Designing a minibinder against Cas2

The target is the CRISPR-associated endoribonuclease Cas2 from Selenomonas.

Target sequence: MRYIICYDITEDRIRRRVVNYLESFAYRMQYSVFCCDRSTREFEKMRKELTSLTAASERCALLIAPLCENCASRMWQTGTWMEEERLCVVA

Starting binder: GSSEEDEEALYLLKIVMKLLKASEDPEQAKAIKRFAMPVAKRYIESDDFDEKVKKAARKLLKKLS

Predicted starting complex, target first:
């Protein structure tokens, strides 16, 4: 399953640990936006780890959005903001 | 904020808007809205962001209503 991970983390230390974790397996599309392919088990592990890494934050937001094959294809094929903004879609 | 911070914020707001528009599952749309609300509010409330970011954040909040 393909996922897009978005976050807004105020604490520099917490944000850096999240980045270090995600960069070990995910593609960084932008400063606070990552993309990866994960199995269901790998997704559950990722969700738990990201929750743990952000647990001490006083103000953060985290989104892990699954991209179904049709949804990813529609966004890619239409050439909307993803192609217009030169975003890299992991195939 | 710097122009890089503004561009990063605009990028995130654009991605969130696109995800919301592409969402076919009501539960997924609900999760996107729960992420988007505090992010957009922070951009509006913070002195770190330029007016172009604040306008984009307000546009997203209006879409969430």
């Amino acid at each position: 399953m393909r996922y897009i991970i978005c976050y807004d983390i105020t604490e520099d230390r917490i944000r850096r640990r999240v980045v270090n974790y995600l960069e070990s397996f995910a593609y960084r599309m932008q400063y606070s936006v990552f993309c990866c392919d994960r199995s269901t088990r790998e997704f559950e592990k990722m969700r738990k780890e990201l929750t743990s890494l952000t647990a001490a934050s006083e103000r953060c937001a985290l989104l892990i959005a699954p991209l179904c094959e049709n949804c990813a294809s529609r966004m890619w094929q239409t050439g909307t903001w993803m192609e217009e903004e030169r975003l890299c879609v992991v195939a | 904020g710097s122009s890089e911070e503004d561009e990063e914020a605009l990028y995130l707001l654009k991605i969130v808007m696109k995800l919301l528009k592409a969402s076919e599952d009501p539960e997924q749309a609900k999760a996107i809205k729960r992420f988007a609300m505090p992010v957009a509010k922070r951009y509006i409330e913070s002195d770190d962001f330029d007016e172009k970011v604040k306008k984009a954040a307000r546009k997203l909040l209006k879409k969430l209503s």

All structures and binding changes here are computer predictions, with none measured in the lab.

Design 1. What do L19F, F35Y and K41R do to the starting binder?

Result: Predicted binding is far weaker, and the mutations are dropped. Binder F35, in helix 2, originally rests against target C6, Y7, A61, L62 and L63, while L19 grazes the target and K41 has no steady contact. The variant cannot be placed reliably. A tyrosine hydroxyl may suit that largely nonpolar patch poorly, though the three effects cannot be separated.

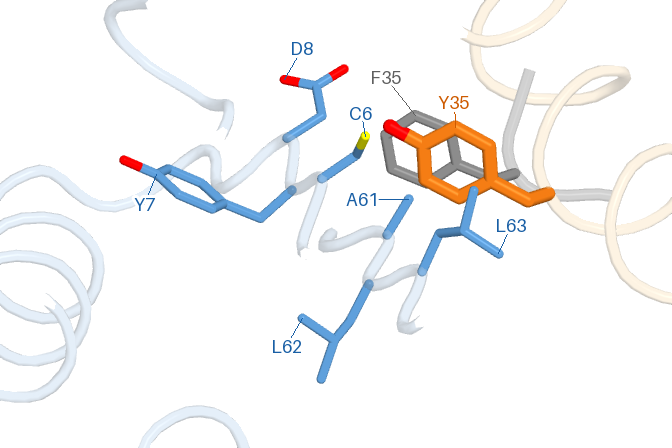
F35Y beside target C6, Y7, A61, L62 and L63, with the old side chain gray, the new one orange and target residues blue. Throughout, dashed lines are the polar contacts of just the one model drawn; a bond that most other predictions lack is treated as absent in the text.

Design 2. How does the starting binder fare with K14I and R42T?

Result: It scores far below the original. Binder R42, in helix 2, loses its salt bridge to target D8, the short threonine only brushes target R59, and the binder shifts. Position 14 makes no steady contact either way, so the lost charge pair is the likelier cause.

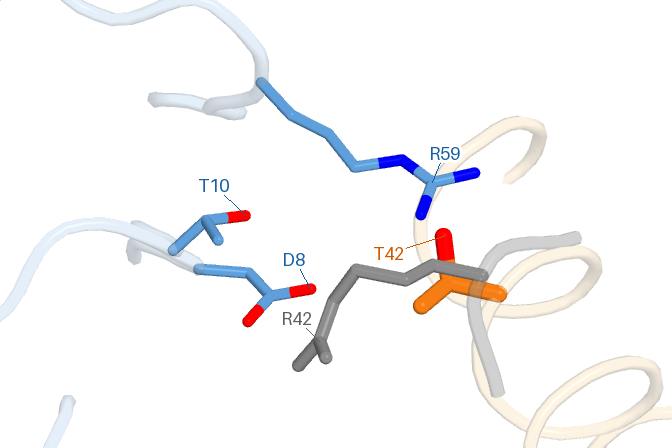
R42T with target D8, T10 and R59.

Design 3. What about L19T with A31V?

Result: This pair is expected to hurt greatly. The binder moves, its position 19 in helix 1 skims fewer target residues, and position 31 loses a faint contact with target L63. Such light contacts do not readily explain so large a drop.

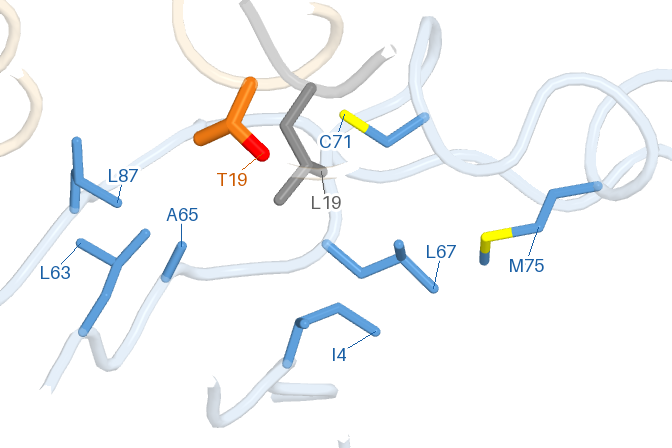
L19T near target L63, A65, L67 and M75.

Design 4. What follows from K18R and R42L?

Result: The design is far inferior by the score, with no dependable placement. Binder K18 has no steady partner to lose, but leucine at 42 cannot form the salt bridge with target D8, which may account for the decline.

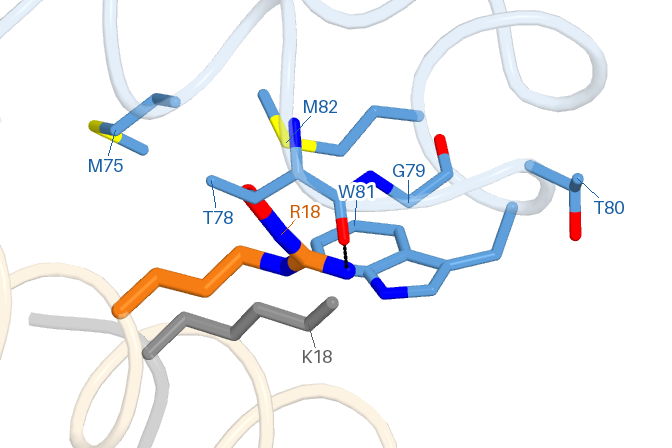
K18R near target M75, T78 and W81.

Design 5. And if the same positions take K18W and R42H?

Result: Predicted binding is about unchanged, and the starting binder remains the best design so far. Binder W18 gains contact with target L67, while H42 hydrogen-bonds to target D8 in place of the salt bridge. Keeping a polar link to D8 may be enough, or the tryptophan may offset a loss.

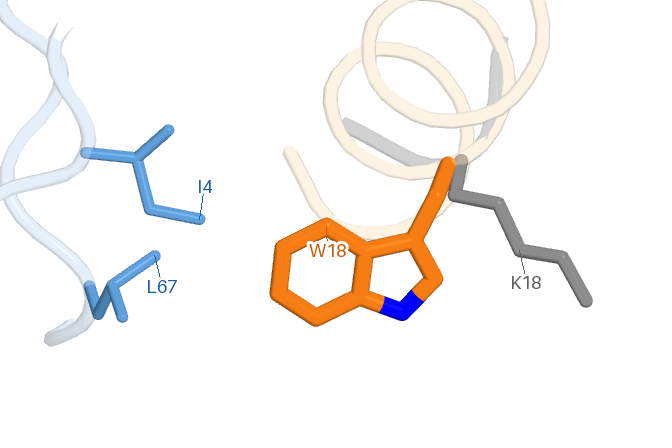
K18W with target I4 and L67, the old binder overlaid on the new pose.

Design 6. How do Y11H, K14G and V39D affect the starting binder?

Result: They are predicted to weaken binding sharply, leaving its position uncertain. Binder Y11 originally lies against target Q30 and V33, and V39 against target D8. Aspartate at 39 could repel D8, and glycine at 14 could loosen helix 1.

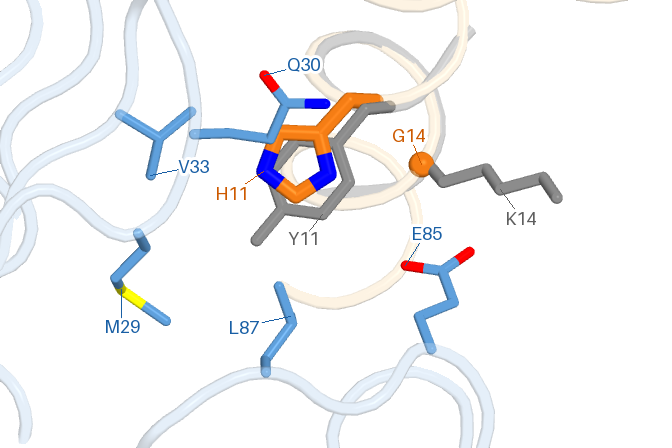
Y11H and K14G with target M29, Q30 and V33, the variant overlaid on the earlier pose.

Design 7. What happens with L12Y and K14D?

Result: The variant scores far below the start and has no trustworthy placement. Binder L12, in helix 1, sits against target C6, where a bulkier, more polar tyrosine may not fit. Binder K14 has no steady contact, though reversing its charge could also matter.

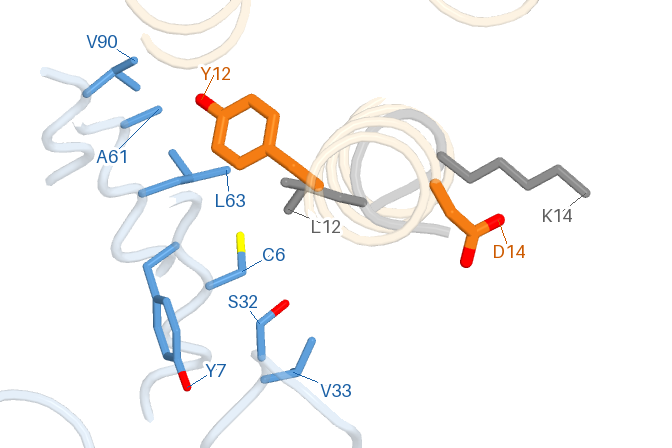
L12Y and K14D with target C6, V33 and L63.

Design 8. What is the effect of E8R and S23D?

Result: Predicted binding is stronger, making this the best design so far, and both mutations carry forward. Binder R8 lies against target Y31, as the glutamate did, and D23 in the loop just reaches target C71. The binder repositions, adding contacts from its Y11 to target Y31 and its R42 to target T10. The gain may come from this new seating.

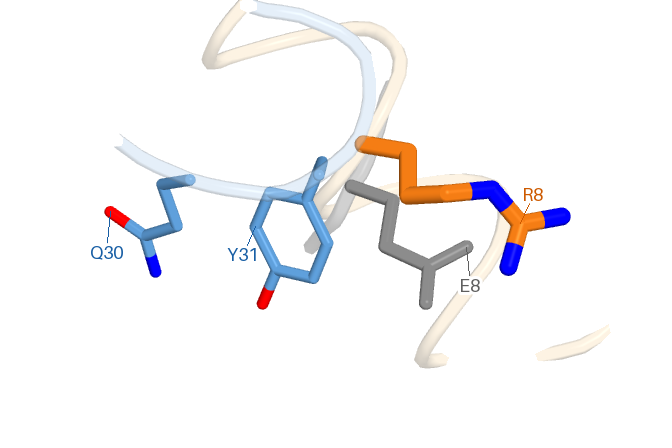
E8R with target Q30 and Y31.

Design 9. Starting from design 8, what do K18A and L19Q do?

Result: They are expected to hurt badly. Binder position 18 loses the hydrogen bond it makes to target T78 in design 8. Position 19 trades nonpolar contact with target I4 and M75 for a hydrogen bond to the backbone of target P66, apparently a poor exchange. The binder shifts and sheds contacts with target Y31 and T10.

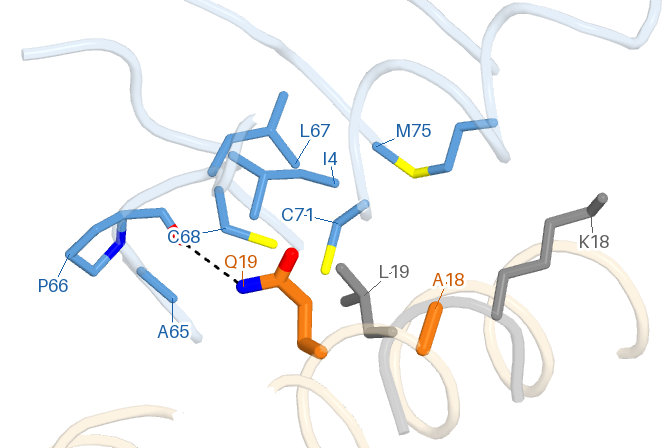
L19Q and K18A with target I4, P66, C71 and M75.

Design 10. How do V39H and Y43N compare with the best design so far?

Result: They score far below it, and no reliable complex emerges. In design 8, binder V39 rests on target D8 and Y43 grazes it. Histidine may crowd the spot that the compact valine fills.

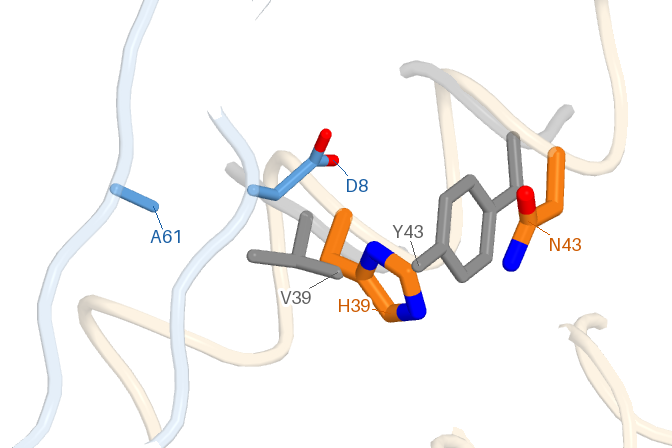
V39H and Y43N with target D8 and A61.

Design 11. What comes of R42Q with Y43H?

Result: Predicted binding is much weaker, with the binder's placement unresolved. Neutral glutamine cannot reproduce the salt bridge from binder R42 to target D8. Polarity alone may be insufficient here, although the change at 43 could share the blame.

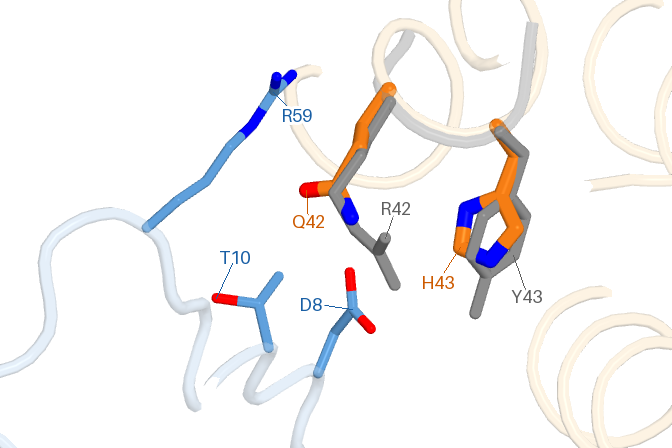
R42Q and Y43H with target D8, T10 and R59, the variant overlaid on the earlier pose.

Design 12. How does design 8 respond to L19T and A22P?

Result: The variant is far inferior by the score, and the binder shifts. Its T19 only grazes the target where leucine pressed against target I4 and M75, and position 22 loses contact with target C71. Proline may also distort the end of helix 1.

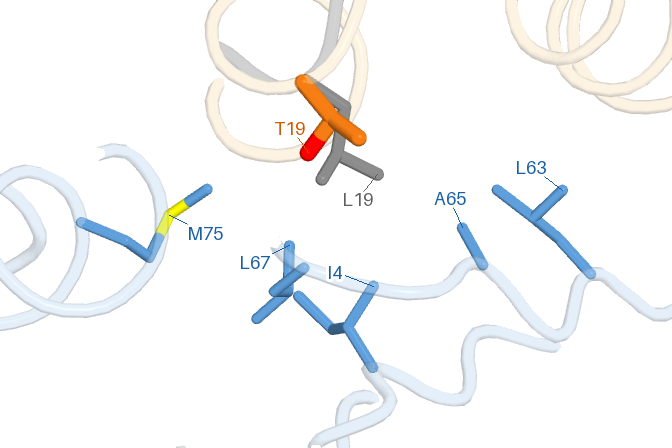
L19T with target I4, A65, L67 and M75.

Design 13. What about R8W, I15W and Y43N together?

Result: These are predicted to weaken binding greatly, and the binder finds no convincing position. Its R8 previously lies on target Y31 and its I15 on target V33. Tryptophan may be too large at 15, but neither other mutation can be cleared.

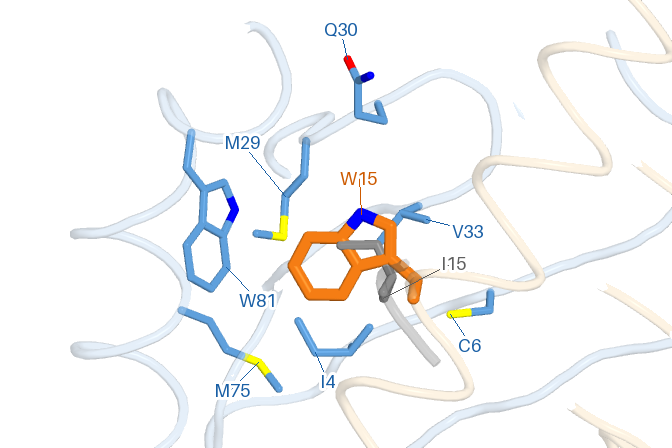
I15W among target I4, C6, V33 and M75.

Design 14. What do Y11Q, R42A and E45Q change?

Result: The design scores far below design 8. Binder Q11 keeps contact with target Y31 but loses Q30 and V33. Two salt bridges vanish, from binder R42 to target D8 and from binder E45 to target R59. The binder moves, and new contacts, including a hydrogen bond from its Y43 to target D8, apparently fail to compensate.

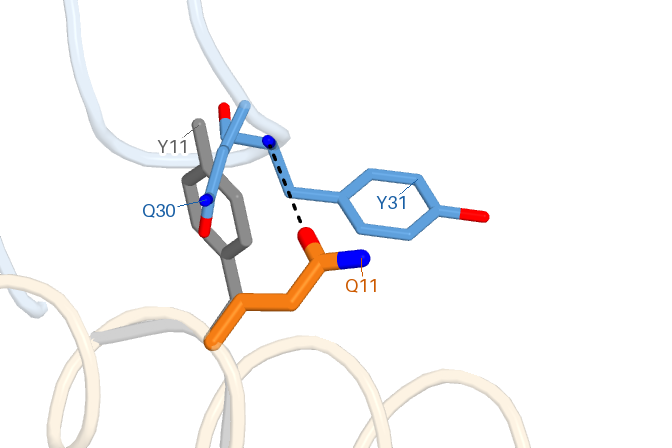
Y11Q with target Q30 and Y31, the old binder overlaid on the new pose.

Design 15. How do R8K, K21Y and Y43V fare?

Result: Predicted binding is much weaker. Binder K8 still lies on target Y31 but sits near the positively charged target R15, while positions 21 and 43 lose faint contacts with target R74 and D8. The binder shifts, and its E7 and Y11 leave target Y31. The altered seating may matter more than any one side chain.

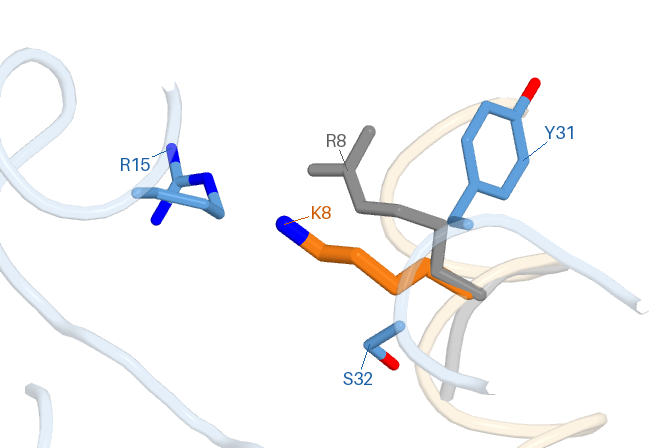
R8K with target R15 and Y31, the old binder overlaid on the new pose.

Design 16. What do A22Y and Q28V do to design 8?

Result: They are expected to help, and both are kept in the new best design so far. Binder Y22 retains the contact with target C71 and extends to target R74, while V28 in helix 2 touches target P66 as glutamine did. The ring's added surface and a less polar neighbor for the proline could both contribute.

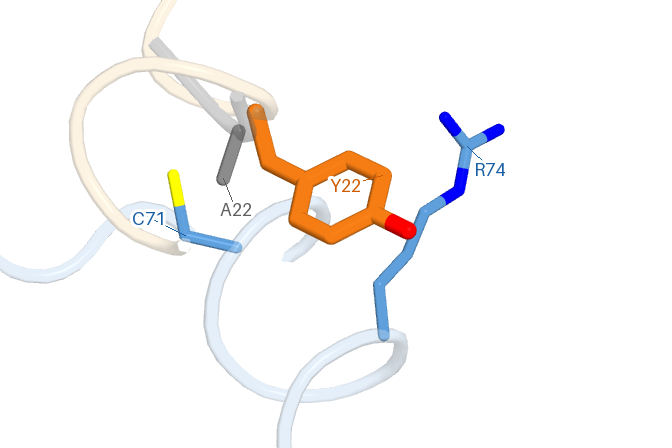
A22Y with target C71 and R74.

Design 17. Starting from design 16, what is the effect of I15V, K18L and P38K?

Result: The variant is superior by the score, and all three mutations are kept. Binder V15 preserves the contacts with target V33 and M75. Binder L18 gives up target T78 but keeps M75 and adds C71 and R74. Where proline had no steady contact, binder K38 lies against target A61 and hydrogen-bonds to the backbone of target C60. Removing proline may also steady helix 2, though no mutation is tested alone.

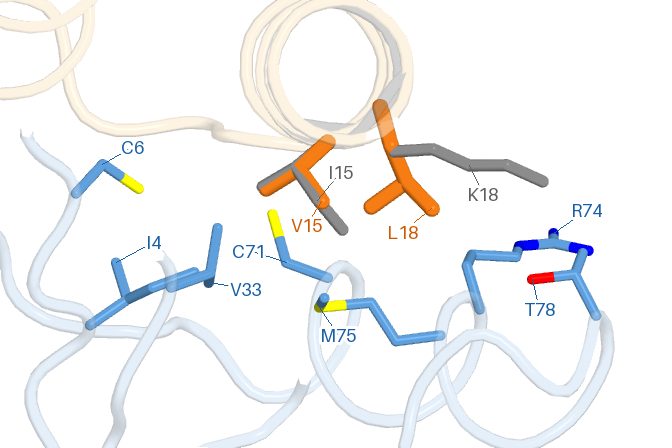
I15V and K18L with target V33, C71, R74 and M75.

Design 17 is the best overall, with a confidently modelled interface and far stronger predicted binding than the start.

Final binder: GSSEEDERALYLLKVVMLLLKYDEDPEVAKAIKRFAMKVAKRYIESDDFDEKVKKAARKLLKKLS

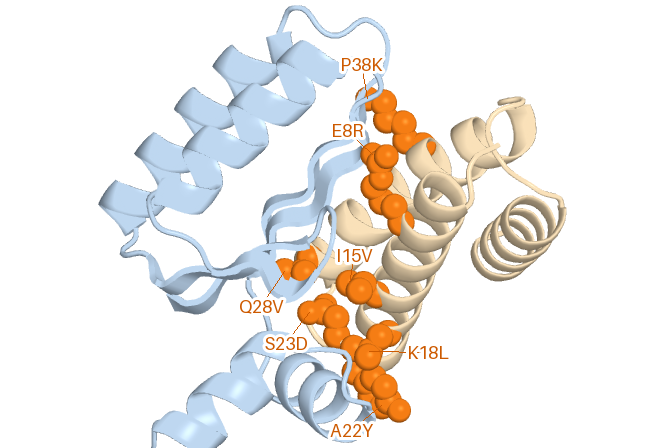
The final complex, with the target pale blue, the binder pale orange and side chains that differ from the start as orange spheres.

What does this target want? The predictions favor a largely nonpolar face along binder helix 1: leucine at 12 against target C6, valine or isoleucine at 15 against target V33, and leucines at 18 and 19 covering target I4, C71, R74 and M75. Tyrosines flank this stretch, at 11 by target Q30 and Y31 and at 22 by target C71 and R74, with binder R8 also on target Y31.

Along binder helix 2, they favor phenylalanine at 35 against target C6, Y7 and A61 to L63, valines at 28 and 39, and lysine at 38 reaching the target backbone. Binder R42 and E45 supply opposite charges for target D8 and R59.

Because mutations always come in groups, the cautions are inferences. The predictions disfavor designs with polar residues at binder position 19, much greater bulk at 12 or 15, proline at 22, histidine or aspartate at 39, or a replacement for Y11 or Y43. At binder position 42, histidine, which keeps a hydrogen bond to target D8, is the only tested substitute whose design holds its predicted binding.